# Designing a minibinder against an archaeal RelE/ParE family toxin

Target, a toxin from a type II toxin-antitoxin system: MWDVHRTDTFLQTLKEHKKNAALLAVLDKKILRLIKDPHAVGGELSGKLHGWRSTRLVRKYRLLFKIDETAHRVTLGAIDHRESAYG

Starting binder, 93 residues: QDEEGLSPEAMILLMRESYWTWAALNGKDVSVSEEALKKMTGKELKELFKYMAKLFGKRIARRLLKQLVKKVGEHLERKDVKEAEKEIEKVLQ

Structure prediction before any mutation:
Amino acid sequence: MWDVHRTDTFLQTLKEHKKNAALLAVLDKKILRLIKDPHAVGGELSGKLHGWRSTRLVRKYRLLFKIDETAHRVTLGAIDHRESAYG
Amino acid sequence: QDEEGLSPEAMILLMRESYWTWAALNGKDVSVSEEALKKMTGKELKELFKYMAKLFGKRIARRLLKQLVKKVGEHLERKDVKEAEKEIEKVLQ
């Protein structure tokens, strides 16, 4: 099982979606999958987001996350709008 | 496996992660621990299970409640567990 670390940016962007139940349900299920096997969730990003990974939530929103093999940890970076991300 | 392919262990993890997200959204800082769950007020427990029912439906929320009550009951007196369970069942009705 992998640890989950939630950054301040993740918490800030999460609060923007407080009333979006569909997004929150998908988010919690994705975090569950990340705990079990983060390499099976989403794909790697390139460019300025190199080193980060993303997985789709709902509509145009995605979860940005990072895998730290040494710490056996998944870092949740942000809930991001796909059009604002380049990779 | 049950609905959506969740094992009993996956149900416990989903309960914990849903609690964490709810806590963060409601300005609660934020070590999810078994001791924190035992100290939740009846109002907070009702709000948590309304949140879970909104996200996952009443059937899944009821099963998450059963896992919580079972886990807490291992560590608390049965009367405390029964009071929390009654309040949560009213919310899920």
């Amino acid at each position: 099982m992998w640890d989950v670390h939630r950054t301040d940016t993740f918490l800030q962007t999460l609060k923007e979606h407080k009333k979006n139940a569909a997004l929150l349900a998908v988010l919690d299920k994705k975090i569950l999958r990340l705990i079990k096997d983060p390499h099976a969730v989403g794909g790697e990003l390139s460019g300025k987001l190199h080193g980060w990974r993303s997985t789709r939530l709902v509509r145009k929103y995605r979860l940005l996350f990072k895998i730290d093999e040494t710490a056996h940890r998944v870092t949740l970076g942000a809930i991001d709008h796909r059009e604002s991300a380049y990779g | 496996q049950d609905e959506e392919g969740l094992s009993p262990e996956a149900m416990i993890l989903l309960m914990r992660e849903s609690y964490w997200t709810w806590a963060a959204l409601n300005g609660k800082d934020v070590s999810v621990s078994e001791e924190a769950l035992k100290k939740m007020t009846g109002k907070e427990l009702k709000e948590l299970f309304k949140y879970m029912a909104k996200l996952f439906g009443k059937r899944i929320a009821r099963r998450l409640l059963k896992q919580l009550v079972k886990k807490v009951g291992e560590h608390l007196e049965r009367k405390d567990v029964k009071e929390a369970e009654k309040e949560i069942e009213k919310v899920l009705q």

The site centres on the target's helical stretch from Ala21 to Lys36, where Asp28 sits among hydrophobic residues such as Leu24, Ile31 and Leu32. Target Arg6, Leu14 and Lys18 extend this surface, which the starting binder meets with helices 1 and 3.

Every structure and binding outcome here comes from computation rather than experiment. Each trial makes one change to the parent, meaning the best binder so far, and is compared with it.

## 1. Glu4 to Gln

Glu4 lies in a binder loop and has no lasting contact with the target. For the Gln4 variant, predicted binding stays about the same. Glutamine finds no partner either, so the charge here seems unimportant. The parent keeps Glu4.

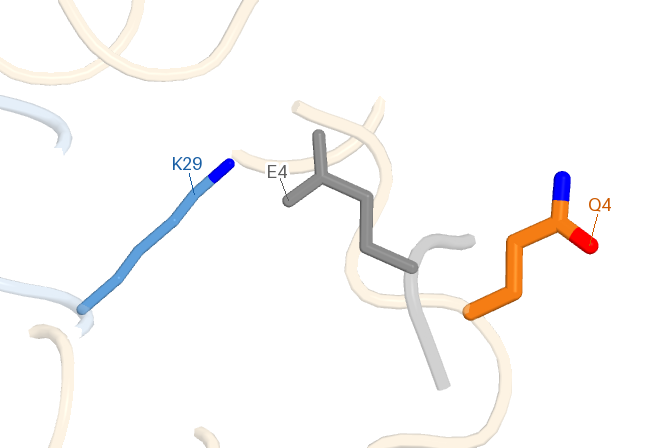
Glu4 to Gln near target Lys29, with the old side chain gray, the new one orange and target residues blue. Throughout, dashed lines are the polar contacts of just the one model drawn; some don't hold up in repeat predictions, and the text doesn't count them.

## 2. Glu3 to Leu

Neighbouring Glu3 also lacks a steady contact. Leucine here is expected to raise affinity, and this variant becomes the parent. Leu3 rests against target Lys29, probably using the lysine's hydrocarbon stem, while binder Leu6 gains contact with target Leu32.

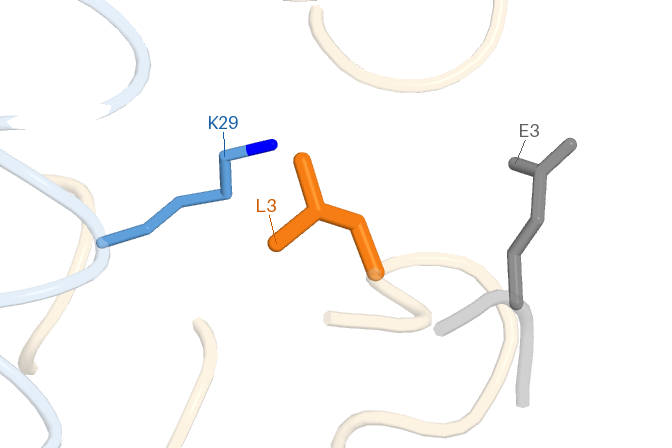
Glu3 to Leu beside target Lys29, with the old binder overlaid on the new pose.

## 3. Arg78 to Lys

Arg78, in binder helix 5, sits away from the interface. Lysine yields a binder predicted to grip about as firmly as the parent. It preserves the charge and is equally out of reach, so Arg78 stays.

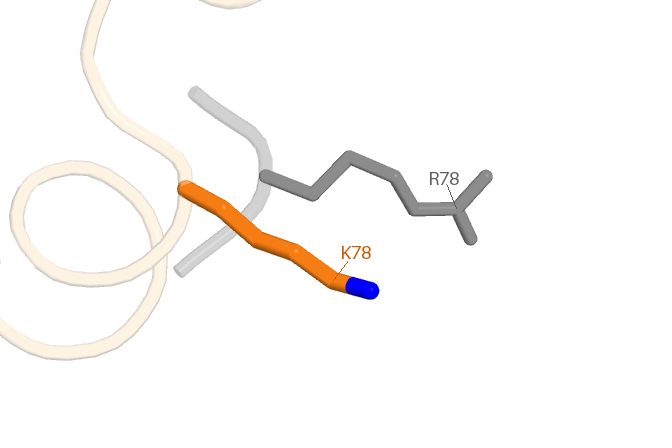
Arg78 to Lys, with the old binder overlaid on the new pose and no target residue nearby.

## 4. Tyr51 to Leu

Tyr51, in binder helix 3, grazes target Leu24 and Asp28. The Leu51 variant is predicted to bind far worse. Leucine makes no steady contact, binder Thr21 loses target Leu14, and binder Leu25 loses its backbone hydrogen bond to target Lys18. The tyrosine may brace the surrounding interface more than its light contacts suggest.

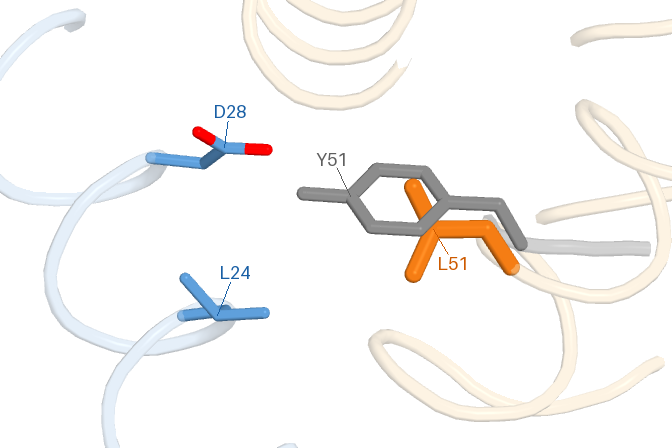
Tyr51 to Leu, with target Leu24 and Asp28.

## 5. Leu55 to Val

Leu55, also in helix 3, covers target Ala21, Leu24 and Ala25. With valine in the sequence, computed affinity is essentially unchanged, and Leu55 stays. Valine gives up target Ala21 but still meets Leu24 and Ala25, which apparently suffices.

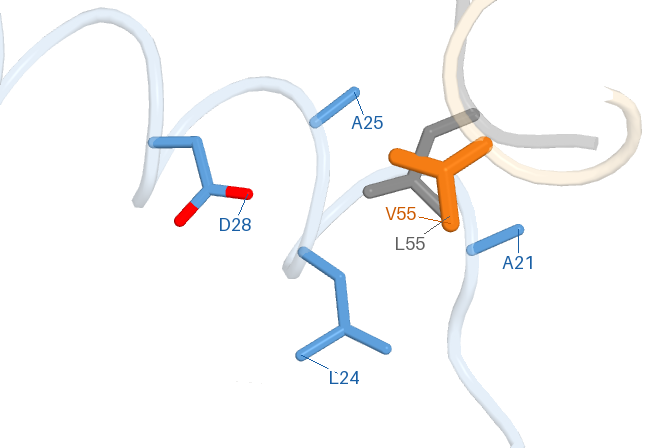
Leu55 to Val, with target Ala21, Leu24, Ala25 and Asp28.

## 6. Ser18 to His

Ser18, in binder helix 1, hydrogen-bonds to target Asp28. The modelled outcome of histidine is a large loss of binding. No reliable pose emerges, so the new contacts are unknown, but a ring may be too bulky where a small hydroxyl fits.

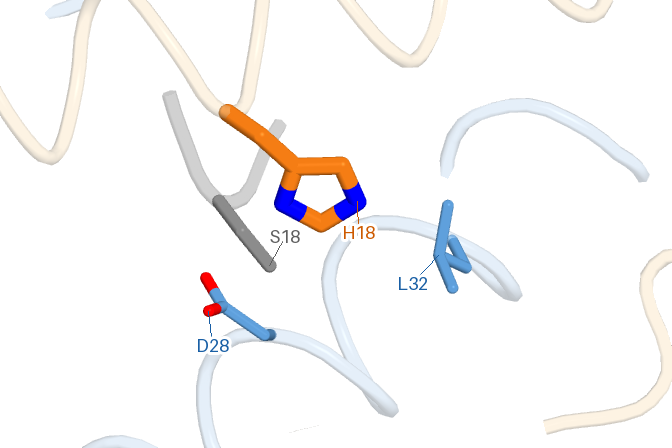
Ser18 to His, with target Asp28 and Leu32.

## 7. Arg16 to Met

Arg16, in helix 1, only brushes target Ile35. For the Met16 variant, predicted binding improves, making it the new parent. Methionine has no steady target contact, so the contacts do not explain the gain.

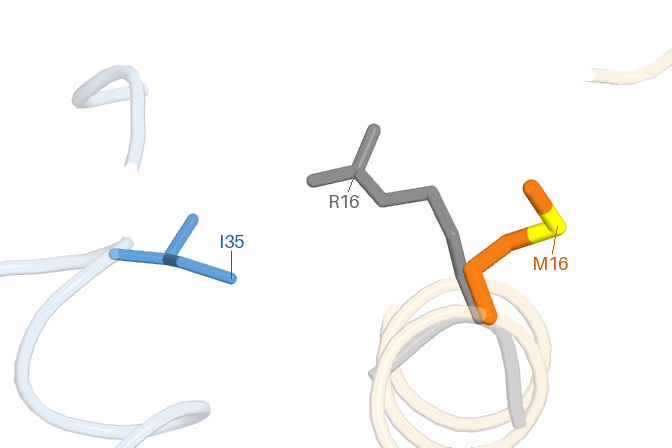
Arg16 to Met, with target Ile35.

## 8. Leu3 to Tyr

The parent's loop residue Leu3 leans on target Lys29. Tyrosine here is expected to lower affinity sharply. It still lies against that lysine, leaving no clear cause in the contacts, though its larger, rigid ring may suit the loop poorly.

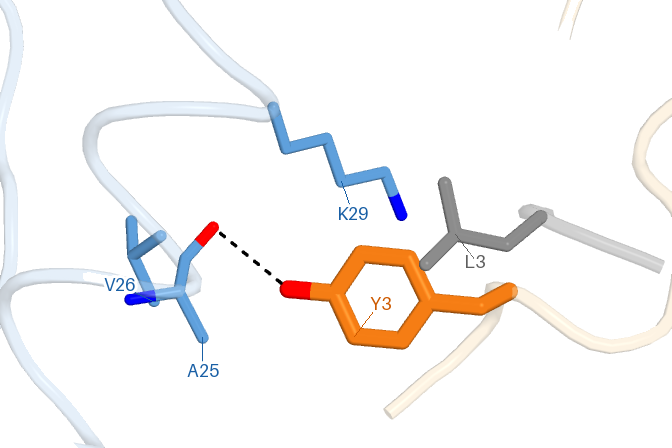
Leu3 to Tyr, with target Ala25, Val26 and Lys29.

## 9. Leu55 to Phe

Binder Leu55 sits over target Ala21, Leu24 and Ala25. Phenylalanine yields a binder predicted to grip far less firmly, with no dependable pose. Since the smaller valine is tolerated, the ring probably crowds the closely facing helices.

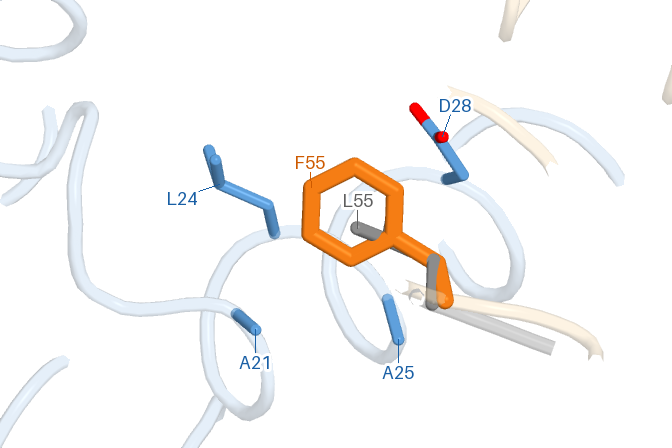
Leu55 to Phe, with target Ala21, Leu24, Ala25 and Asp28.

## 10. Leu25 to Arg

Leu25, in binder helix 1, nestles among target Leu14, Lys18 and Leu24, with a backbone hydrogen bond to that lysine. The Arg25 variant is predicted to bind much worse. Its placement is uncertain, but a long, positive side chain plausibly fits badly between leucines and beside a lysine.

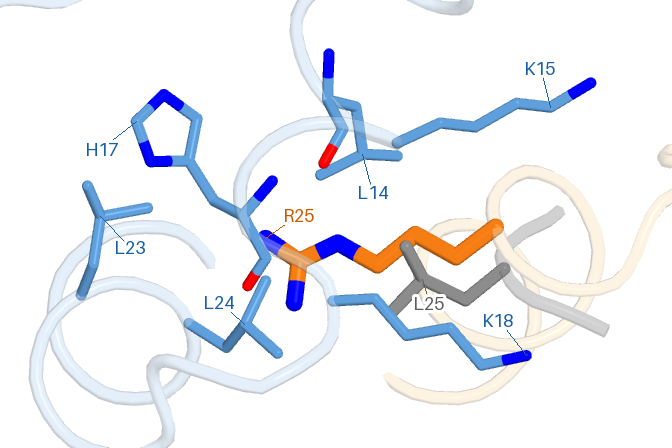
Leu25 to Arg, overlaid on the parent's pose, with target Leu14, Lys15, Lys18 and Leu24.

## 11. Leu55 to Asp

Binder Leu55 faces the nonpolar patch of target Ala21, Leu24 and Ala25. Once aspartate replaces it, computed affinity is far lower, and the complex cannot be modelled with confidence. Size alone is an unlikely cause, given valine's result. More likely, burying a carboxylate strips away its water without supplying a partner.

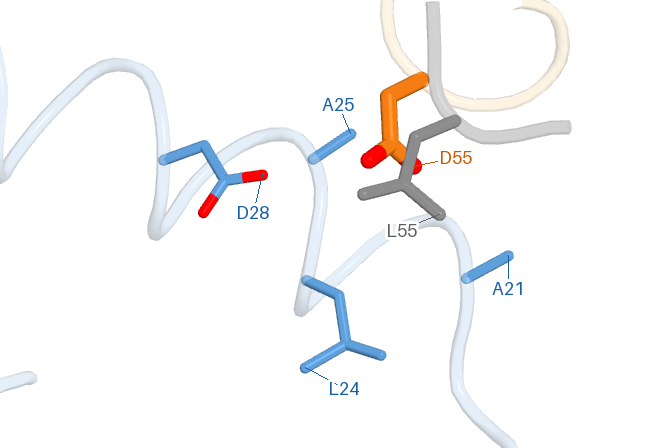
Leu55 to Asp, with target Ala21, Leu24, Ala25 and Asp28.

## 12. Phe56 to Gln

Phe56, in binder helix 3, lies against target Ala25 and Asp28. The predicted result of glutamine is weaker binding. It only skims those residues and target Lys29. Binder Leu25 picks up target Lys15, but binder Thr21 loses its hydrogen bond to Asp28, suggesting that the ring helps seat the central contacts.

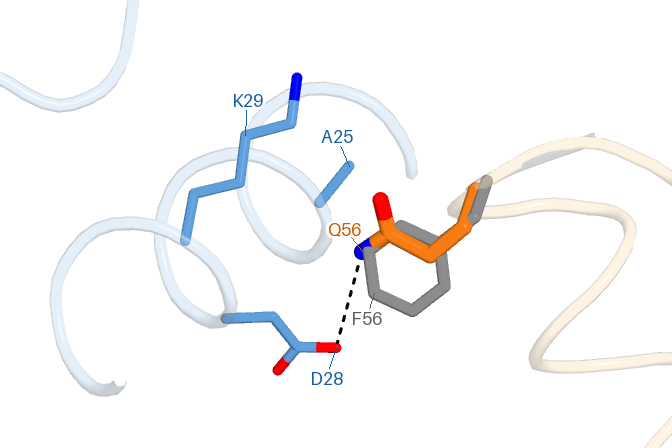
Phe56 to Gln, with target Ala25, Asp28 and Lys29.

## 13. Glu17 to Ala

Glu17, in helix 1, forms a salt bridge with target Arg6 and touches target Ile31 and Ile35. For the Ala17 variant, predicted binding improves greatly, and it becomes the parent.

Alanine fits against target Asp28 and Ile31. Binder Leu13 gains target Lys36, and binder Leu14 gains target Lys29 and Leu32, although binder Leu25 loses its backbone hydrogen bond to target Lys18. Removing a long, charged side chain from beside the isoleucines probably lets the helix settle better, outweighing the salt bridge.

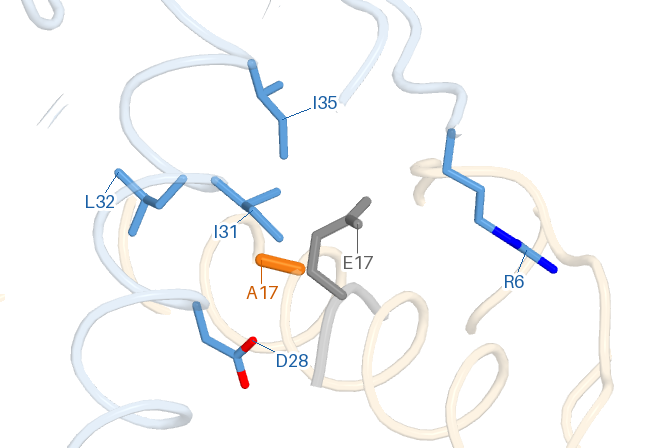
Glu17 to Ala, with target Arg6, Asp28, Ile31 and Ile35.

## 14. Ala17 to Gly

Binder Ala17 now meets target Asp28 and Ile31. Glycine is expected to leave affinity about intact, and Ala17 stays. Gly17 only grazes those residues, while binder Leu14 loses target Lys29 and binder Thr21 loses target Leu14. This tolerance suggests that glutamate's absence matters more than alanine's methyl group.

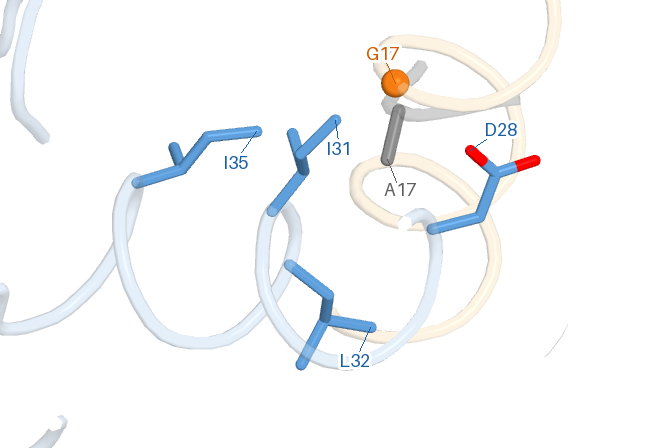
Ala17 to Gly, with target Asp28, Ile31, Leu32 and Ile35.

## 15. Arg78 to Glu

Arg78, in helix 5, still has no target partner. Reversing its charge yields a binder predicted to hold about as firmly, so the parent stands. Binder Thr21 loses target Leu14, but Glu78 itself is probably too remote to matter.

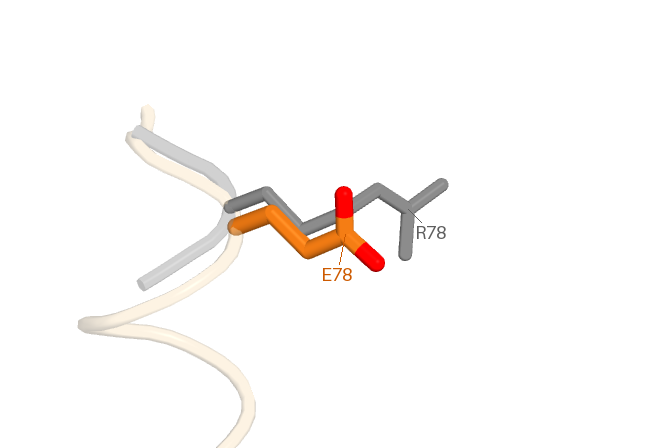
Arg78 to Glu, with no target residue close enough to show.

## 16. Leu13 to Val

Leu13, in helix 1, contacts target Leu32 and Lys36. The Val13 variant is predicted to bind about as well and is not carried forward. Valine meets target Leu32 and Ile35, binder Glu9 forms a salt bridge with target Lys36, and binder Ala17 loses target Asp28. The gains and losses may cancel.

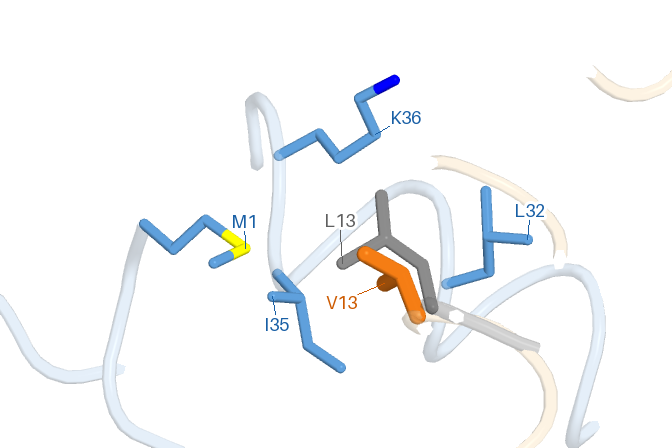
Leu13 to Val, with target Met1, Leu32, Ile35 and Lys36.

## 17. Ser18 to Lys

Binder Ser18 retains its hydrogen bond to target Asp28. With lysine in place, computed affinity is much lower. The lysine lies against Asp28 and even forms a salt bridge with it, but binder Leu3 and Leu14 lose target Lys29, and binder Leu13 loses target Lys36. As with histidine, bulk is the likely problem, despite the complementary charge.

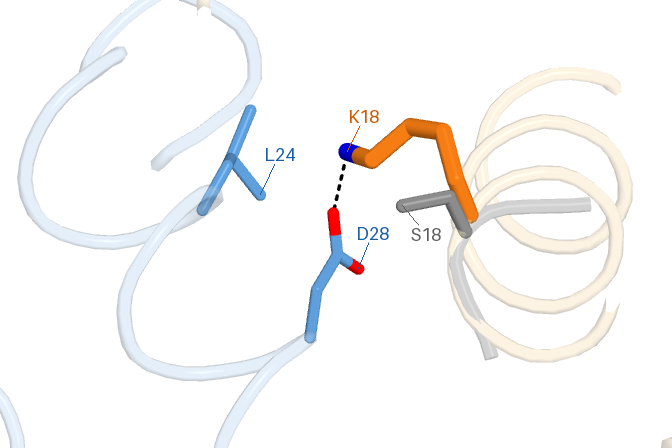
Ser18 to Lys, with target Leu24 and Asp28.

## 18. Val32 to Ile

Val32, in a binder loop, touches target Val4 and Ile35. The modelled outcome of isoleucine is no real change in binding, so Val32 stays. Isoleucine keeps the same partners, suggesting room for an extra carbon, though binder Ala17 loses target Asp28 and binder Thr21 loses target Leu14.

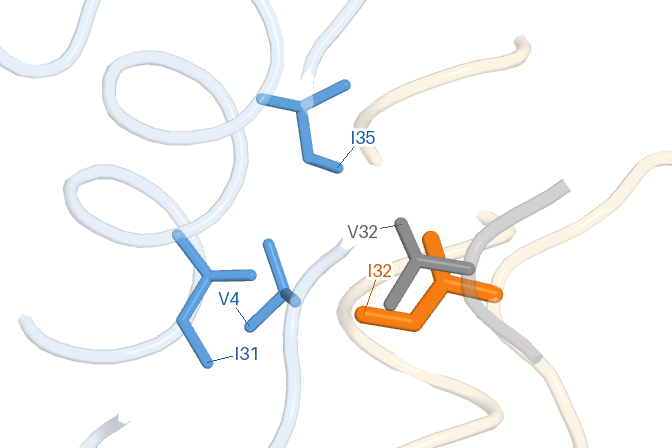
Val32 to Ile, with target Val4, Ile31 and Ile35.

## 19. Lys54 to Glu

Lys54, in binder helix 3, just reaches target Ala21. For the Glu54 variant, predicted binding holds steady, and the parent is kept. Glutamate makes the same glancing contact, so this rim position is probably exposed enough to accept either charge. Binder Ala17 again loses target Asp28, at no apparent cost.

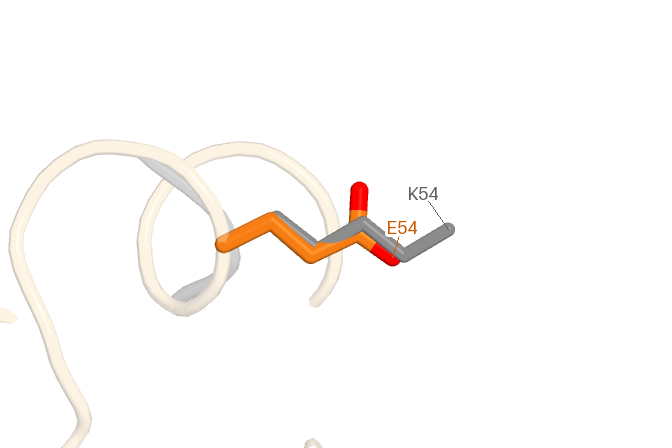
Lys54 to Glu, with no target residue close enough to show.

## What the predictions favor

The best design combines Glu3 to Leu, Arg16 to Met and Glu17 to Ala, and is predicted to bind far better than the start: QDLEGLSPEAMILLMMASYWTWAALNGKDVSVSEEALKKMTGKELKELFKYMAKLFGKRIARRLLKQLVKKVGEHLERKDVKEAEKEIEKVLQ

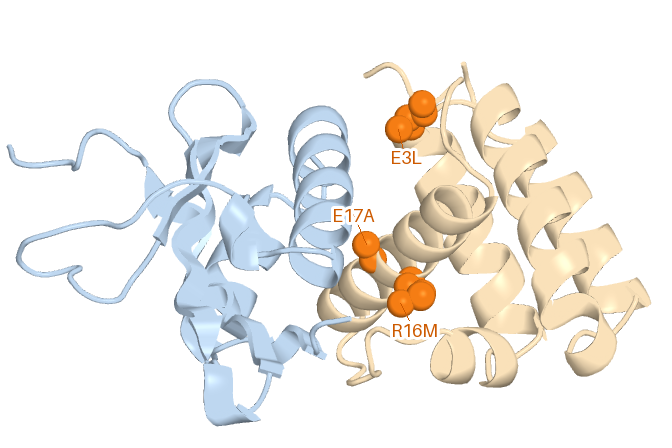
The final complex, with the target pale blue, the binder pale orange and the changed side chains as orange spheres.

In this confidently modelled interface, target Asp28 takes hydrogen bonds from binder Ser18, Thr21 and Tyr51. The predictions favor keeping that tyrosine and using small side chains nearby: serine at 18, and alanine or glycine at 17.

Hydrophobic contacts surround this polar centre. Binder Leu3, Leu13 and Leu14 cover target Lys29, Leu32 and Lys36, and binder Leu25 fills the patch around target Leu14 and Leu24. Binder Trp20 and Val32 meet the region of target Val4, Ile31 and Ile35, while binder Asp29 pairs with target Arg6. Opposite target Ala25, the binder does best with leucine or valine at 55 and phenylalanine at 56. Methionine is preferred over arginine at 16, for no evident reason, and positions 4, 54 and 78 tolerate the charge changes tried.

The predictions argue against aromatic rings at binder positions 3 and 55, bulk at 18, glutamine at 56, and charge at 17, 25 or 55. At this site, they favor a close fit even at the price of a salt bridge.